The target is peptide methionine sulfoxide reductase from Alphaproteobacteria.

Target sequence: MTKADELSAFLDILGKLPNGFVRGSYGGSAYGVTIDRSTGCTRLFARELGGRDIVSFNLYRTPVGEVHLRPCEMSSAKVIDFVRGFSADSAGAIPVAE

Starting nanobody, numbered sequentially along the chain: EVQLVESGGGLVQPGGSLRLSCAASGFTISDYFMSWVRQAPGKGLEWIGTIRTGGGIDYNPSLKSLVTISRDNSKNTLYLQMNSLRAEDTATYYCAAVKVELYDDDDDEKSYWGQGTTVTVSS

Backbone model:
Amino acid sequence: MTKADELSAFLDILGKLPNGFVRGSYGGSAYGVTIDRSTGCTRLFARELGGRDIVSFNLYRTPVGEVHLRPCEMSSAKVIDFVRGFSADSAGAIPVAE
Amino acid sequence: EVQLVESGGGLVQPGGSLRLSCAASGFTISDYFMSWVRQAPGKGLEWIGTIRTGGGIDYNPSLKSLVTISRDNSKNTLYLQMNSLRAEDTATYYCAAVKVELYDDDDDEKSYWGQGTTVTVSS
Repeated sequence: MTKADELSAFLDILGKLPNGFVRGSYGGSAYGVTIDRSTGCTRLFARELGGRDIVSFNLYRTPVGEVHLRPCEMSSAKVIDFVRGFSADSAGAIPVAE
Repeated sequence: EVQLVESGGGLVQPGGSLRLSCAASGFTISDYFMSWVRQAPGKGLEWIGTIRTGGGIDYNPSLKSLVTISRDNSKNTLYLQMNSLRAEDTATYYCAAVKVELYDDDDDEKSYWGQGTTVTVSS
């Protein structure tokens, strides 16, 4: 999987998450996630509830559609893995049906 | 040597439809984020939308109901379908292979642009 493929999957999932605060899980731990979207910029901050983990990044889109992922003092892999593995609570979650 | 060539522009009546093509050579379009951008006479660039490598599409919200982006990987060609055209849609339309940057990536990729194809919407 190329970096563009990873970013594409990441963006697909990120785009479905609600603005504002949402609780959920990642890797068996609870997280609180805040997402703020403005023109050309998406900001995400997540904090492990009852733990020390933090996920933080800005995502920029230029007026011609270029995409720049800017994690806040952590790797791009970390923030991509978090978004791809995060499952929001209570946002209308329905038990999995086959 | 990357090359993008737009085609399919021309004169169309208001209310009409038009499909633009962007033929790519020197790279595989499914490996890149591909964008359509337009510039009306005397105006700045306006982003239309971007199709991502995985097939997800982002649109300019103000144009979303009027346009559809697609690609045909076997022909290495990007498409823009435009419907219900109005005089204000008169512009030069460009396709672009736009860069994606990750913070901890040393890749010095550049964006690549076509020459553009002109669409005129007039009675």

Every structure and binding outcome here comes from prediction, not measurement.

For the T50->A, D58->Y variant, predicted binding strength shrinks sharply. In the starting binder's CDR2, T50 only grazes target R61 and G65, while D58 lies against that arginine and forms a salt bridge with it. Tyrosine cannot supply the negative charge, a plausible cost, but the variant has no reliable pose in which to check this.

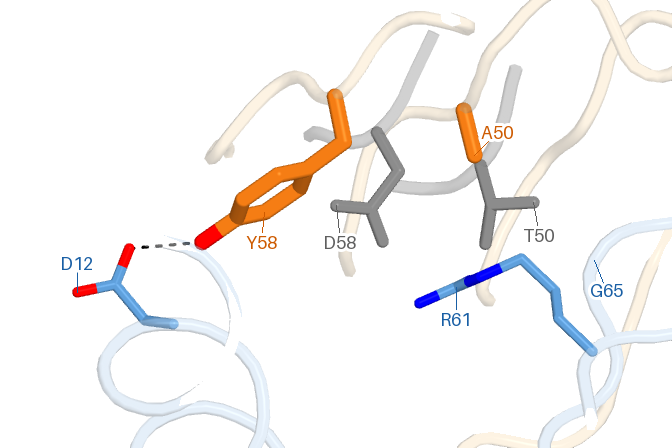
D58->Y and T50->A near target D12, R61 and G65, with old side chains gray, new ones orange and target residues blue. These views use one predicted model apiece and draw its polar contacts as dashes; a bond that most other predictions lack is treated as absent in the text.

The F33->L, S35->K variant looks, in the prediction, like a much worse binder than the starting design. In CDR1, F33 rests on target A4, L7, S8, L11 and V67, and S35 lightly touches target V64 and G65. No dependable pose emerges. Leucine may underfill this largely nonpolar patch, or lysine may bring a long, charged side chain where there is little room.

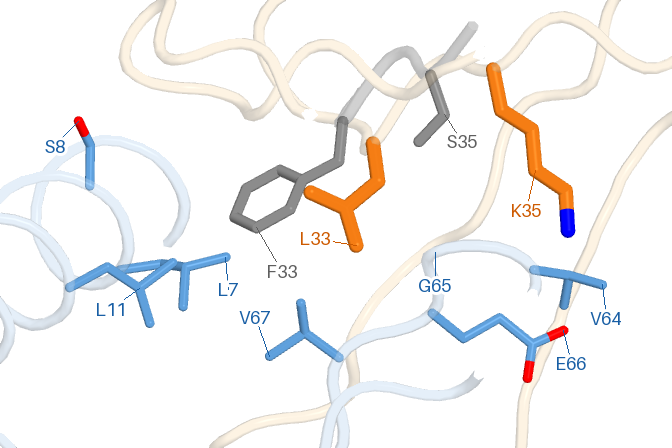
F33->L and S35->K with target L7, S8, L11 and V64 through V67.

With R52->K in place, the binder is predicted to outbind the starting design. Like arginine, lysine at this CDR2 position lies along target S8 and L11 and forms a salt bridge with target D12. The unchanged contacts do not explain the gain. This variant becomes the best design so far.

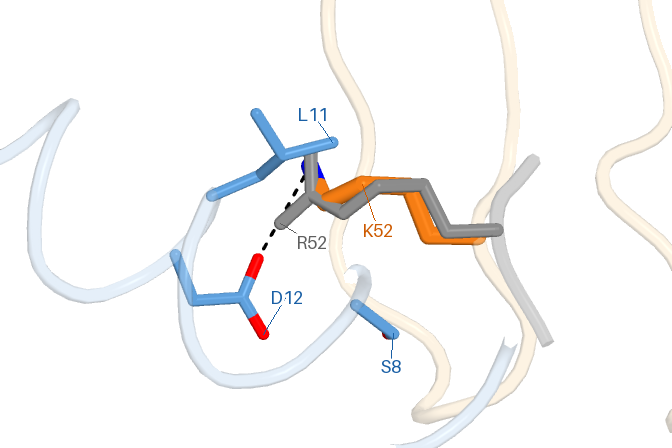
R52->K with target S8, L11 and D12.

The G54->L, E101->Y variant is expected to bind more strongly, and both swaps are carried forward. In CDR2, L54 keeps glycine's backbone hydrogen bond to target S8 and adds packing against D5, S8 and A9 of the target helix. In CDR3, Y101 gives up glutamate's salt bridge to target R70 and hydrogen bond to target H68. It sits against target E66 and H68 and retains the backbone pairing with target V67 and L69. The added packing may outweigh the lost polar contacts, though neither swap is tested alone.

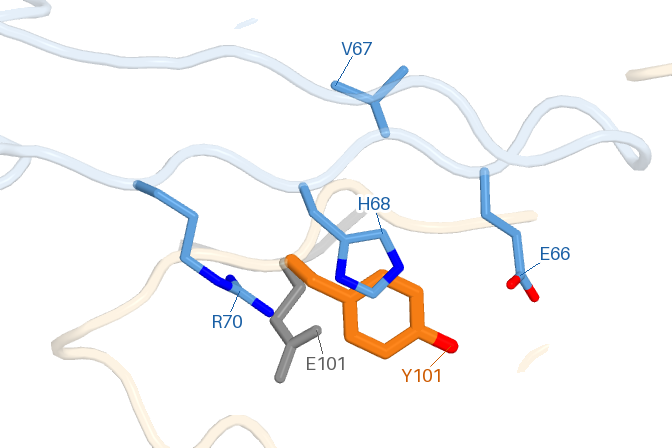
E101->Y with target E66, V67, H68 and R70.

Following Y101->R and D104->E, the binder is predicted to bind more weakly than the best design so far. Binder R101 loses the ring's packing on target E66 and H68, along with the backbone bond to target L69. Further along CDR3, D104 fits against target S75 and S76 and hydrogen-bonds to the latter, whereas E104 finds no stable partner. Glutamate keeps the charge but may be too long for these bonds, and either swap could be responsible.

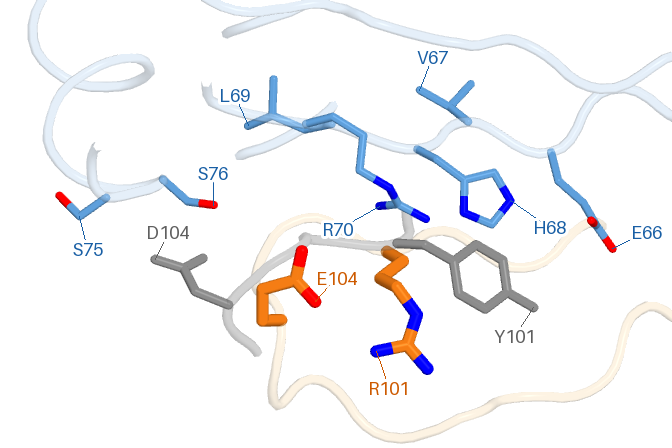
Y101->R and D104->E with target E66 through R70, S75 and S76.

The binder is changed by D31->S and K99->R. What follows for predicted binding is essentially no net effect, and neither swap is kept. Before and after, CDR1 position 31 only brushes target A4, and CDR3 position 99 only brushes target V67. Such marginal contact may be why these swaps are tolerated.

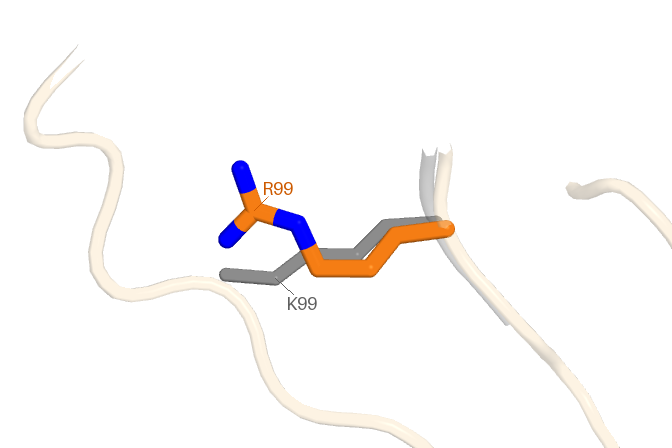
K99->R, with no target residue close enough to be drawn.

For the T53->I, Y103->L variant, computed binding strength falls far below that of the best design so far. In CDR2, I53 touches target A4 but loses threonine's hydrogen bonds to the backbone of that residue and to target D5. In CDR3, L103 preserves tyrosine's backbone bond to target L69 and its packing on target R70 and P71. The missing threonine hydroxyl is therefore the likelier cause, although the swaps are not separated.

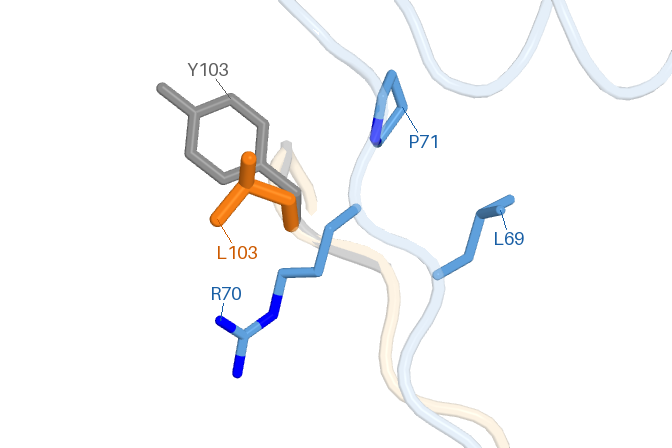
Y103->L with target L69, R70 and P71.

The G56->R, L102->H variant is modelled as a worse binder than the best design so far. In CDR2, G56 hardly reaches target D12, while R56 lies against it but brings a positive charge close to target K16. In CDR3, H102 touches target L7 in place of leucine's contacts with target L69 and S76. Charge repulsion and a polar ring in a mostly nonpolar site could both contribute.

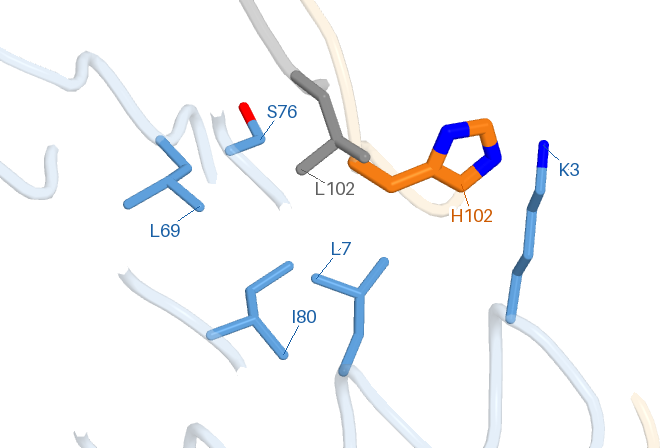
L102->H with target K3, L7, L69, S76 and I80.

With Y101->H and D104->I in place, the binder is predicted to underperform the best design so far by a wide margin. Binder H101 keeps the backbone pairing and the contact with target H68 but no longer covers target E66. Binder I104, whose side chain cannot hydrogen-bond, leaves target S75 and S76 for R70. Nearby, binder L102 loses its hold on target L69 and S76, suggesting that the swaps unsettle this stretch of CDR3.

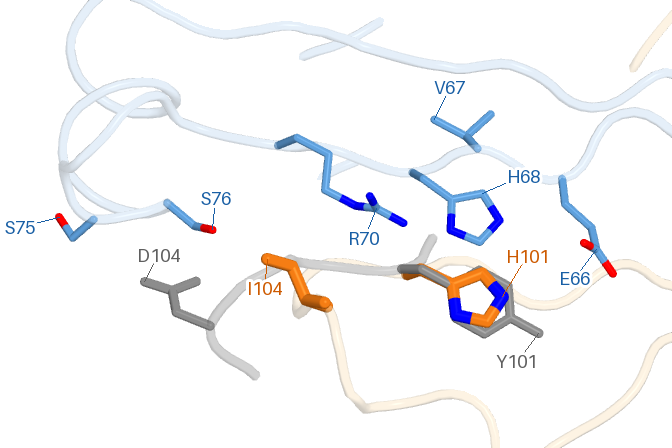
Y101->H and D104->I with target E66, V67, H68, R70, S75 and S76.

The Y103->E, S111->D variant is expected to bind more strongly, and it becomes the best design so far. Binder E103 keeps the backbone bond to target L69 and the packing on target R70, but lets go of target P71. Late in CDR3, S111 skims target E66, while D111 has no lasting contact. Binder Y101 also gains packing on target V67. A negative charge beside target R70 may help, but no salt bridge appears and neither swap can be credited alone.

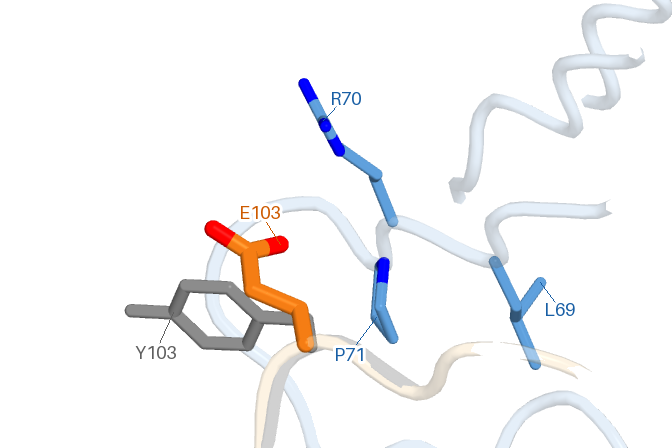
Y103->E with target L69, R70 and P71.

Following V100->S and E103->I, modelled binding is far weaker, and the binder cannot be placed reliably on the target. In the best design so far, V100 in CDR3 sits against target L7 and V67, and binder E103 lies against target R70. Small, polar serine probably suits the first site poorly, while isoleucine removes a charge that may complement the second.

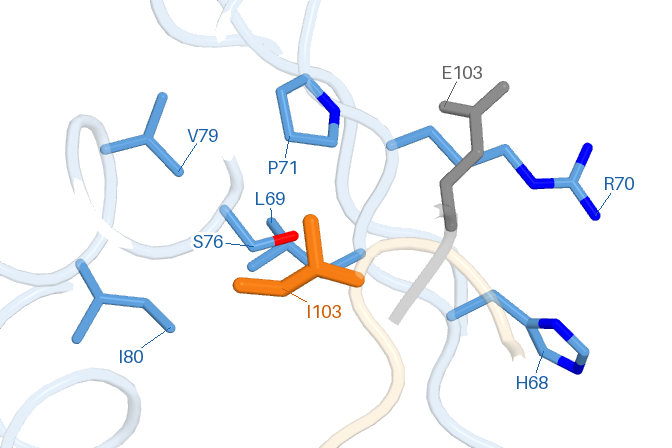
E103->I laid onto the earlier design's pose, with target H68 through P71, S76, V79 and I80.

The binder is changed by T50->H and L54->F. What follows is a severe impairment of predicted binding. Binder H50 remains marginal, adding a light touch on target V67 to threonine's on target R61. Binder F54 trades packing on target S8 for M1, and its neighbor T53 loses the hydrogen bond to the backbone of target A4 while gaining one to target S8. One or both rings may be too bulky for CDR2 to keep its seat on the helix.

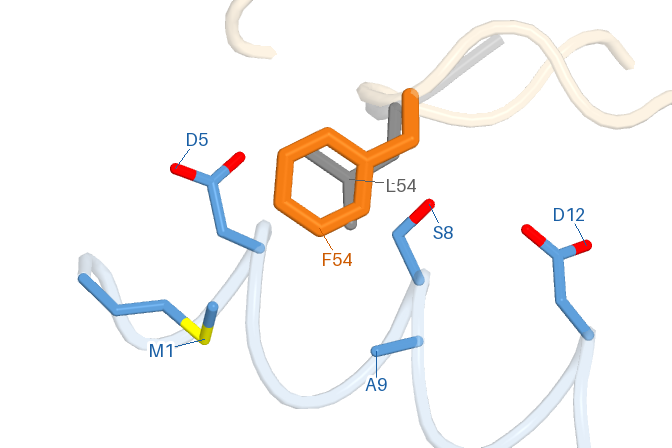
L54->F with target M1, D5, S8, A9 and D12.

For the F33->Y, L102->I variant, predicted binding strength drops steeply. Binder Y33 gains hydrogen bonds to the target backbone at A4 and S8 but loses phenylalanine's contact with target L11. Binder I102 stays on target L69 and adds target L7, while binder T53, Y101 and D104 each lose a contact. Both swaps are chemically modest, so exact shape seems to matter at one or both sites.

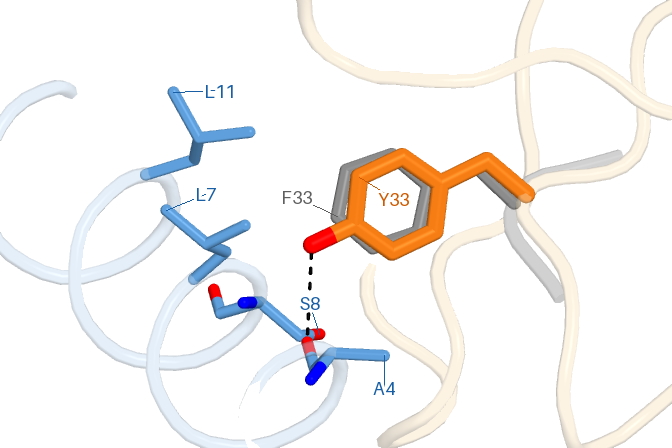
F33->Y with target A4, L7, S8 and L11.

The D31->K, K52->Y variant looks, as computed, like a far worse binder than the best design so far. Binder position 31 still scarcely meets target A4. Binder Y52 keeps the packing on target S8 and L11 but exchanges the salt bridge with target D12 for a hydrogen bond to target R61. Losing the charge pair, which both arginine and lysine provide, is the more plausible cause.

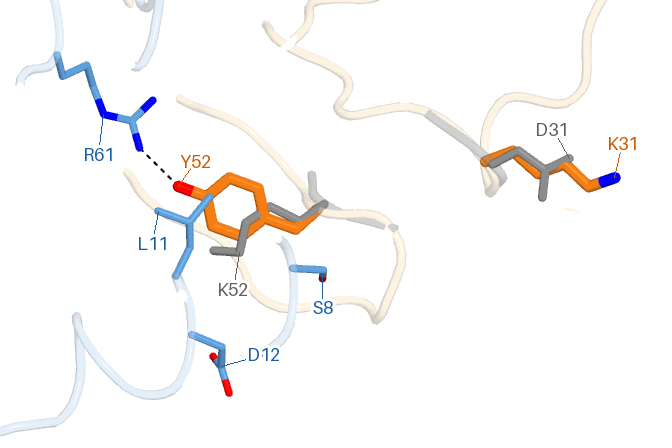
K52->Y and D31->K with target S8, L11, D12 and R61.

With D104->W in place, the binder is predicted to fall short of the best design so far. Aspartate nestles against target S75 and S76 and hydrogen-bonds to both the backbone and side chain of the latter, whereas tryptophan makes no persistent contact. Binder framework residues L45 and W47 also lose contacts with target V64 and P63, respectively. This single swap supports the inference that the site favors a short hydrogen-bond acceptor, in line with the glutamate and isoleucine variants.

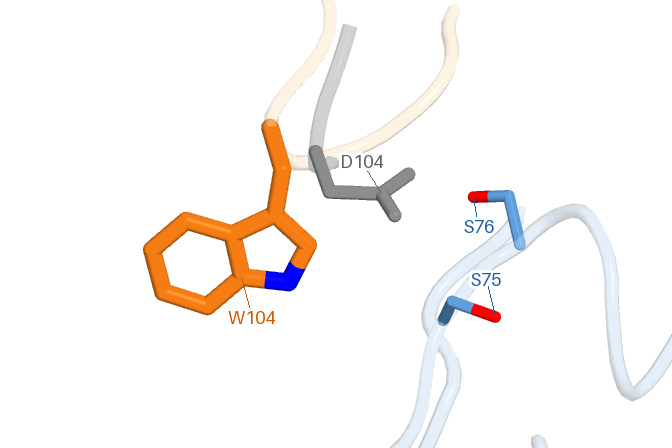
D104->W with target S75 and S76.

The G56->P, L102->V variant is expected to bind much less strongly. Binder P56 presses on target D12, which glycine only grazes. Binder K52 loses its salt bridge to that aspartate, and binder L54 loses its packing on target S8 and A9. In CDR3, V102 keeps contact with target L69 and adds target L7. Rigid proline may distort CDR2, though the shorter valine could share the cost.

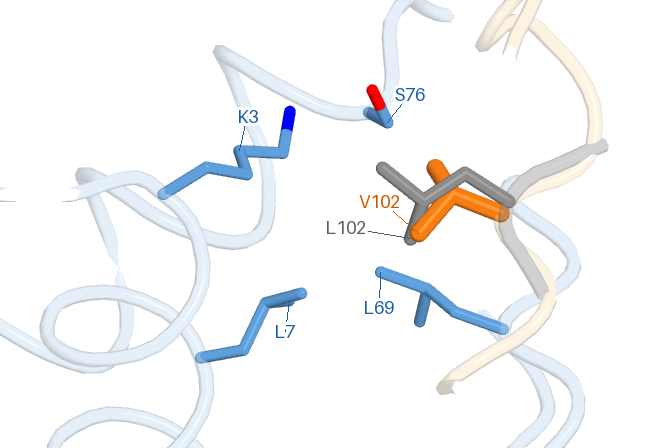
L102->V with target K3, L7, L69 and S76.

The best design overall carries R52->K, G54->L, E101->Y, Y103->E and S111->D. It is predicted to bind far better than the starting design, with a confidently modelled interface.

Final sequence: EVQLVESGGGLVQPGGSLRLSCAASGFTISDYFMSWVRQAPGKGLEWIGTIKTLGGIDYNPSLKSLVTISRDNSKNTLYLQMNSLRAEDTATYYCAAVKVYLEDDDDDEKDYWGQGTTVTVSS

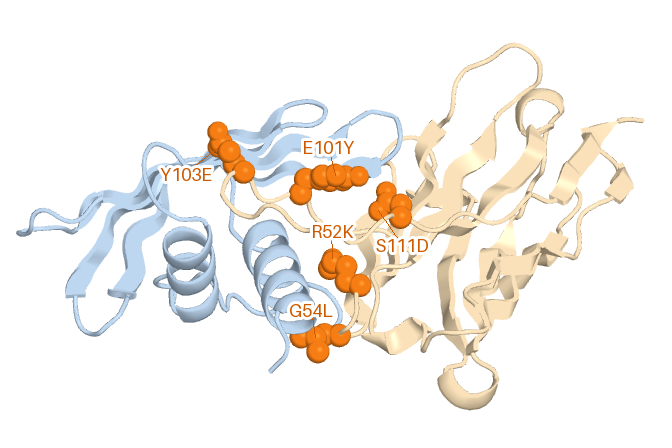
The whole final complex, with the target pale blue, the binder pale orange and the side chains that differ from the start as orange spheres.

The predictions favor a binder that holds both the target's first helix and its strand around V67 and L69. Against the helix, they favor phenylalanine at binder position 33 and a nonpolar valine at 100, both on target L7. In CDR2, they favor lysine at 52 to pair with target D12, a threonine hydroxyl at 53 for target A4 and D5, and leucine at 54 to cover the helix surface.

Along the strand, the favored design pairs its backbone with the target through positions 101 and 103, with tyrosine at 101, leucine at 102 and glutamate at 103. A short aspartate at binder 104 hydrogen-bonds to target S76. Binder D58 and D105 meet target R61 and K3, respectively, and framework L45 and W47 cover target V64.

The predictions argue against removing the charges at binder 52 and 58, placing rings at 50 or 54, putting arginine or proline at 56, and making 104 longer or nonpolar. Even close substitutes at 33 and 102 appear risky. Only positions 52 and 104 are tested by single swaps, so the other preferences are less certain.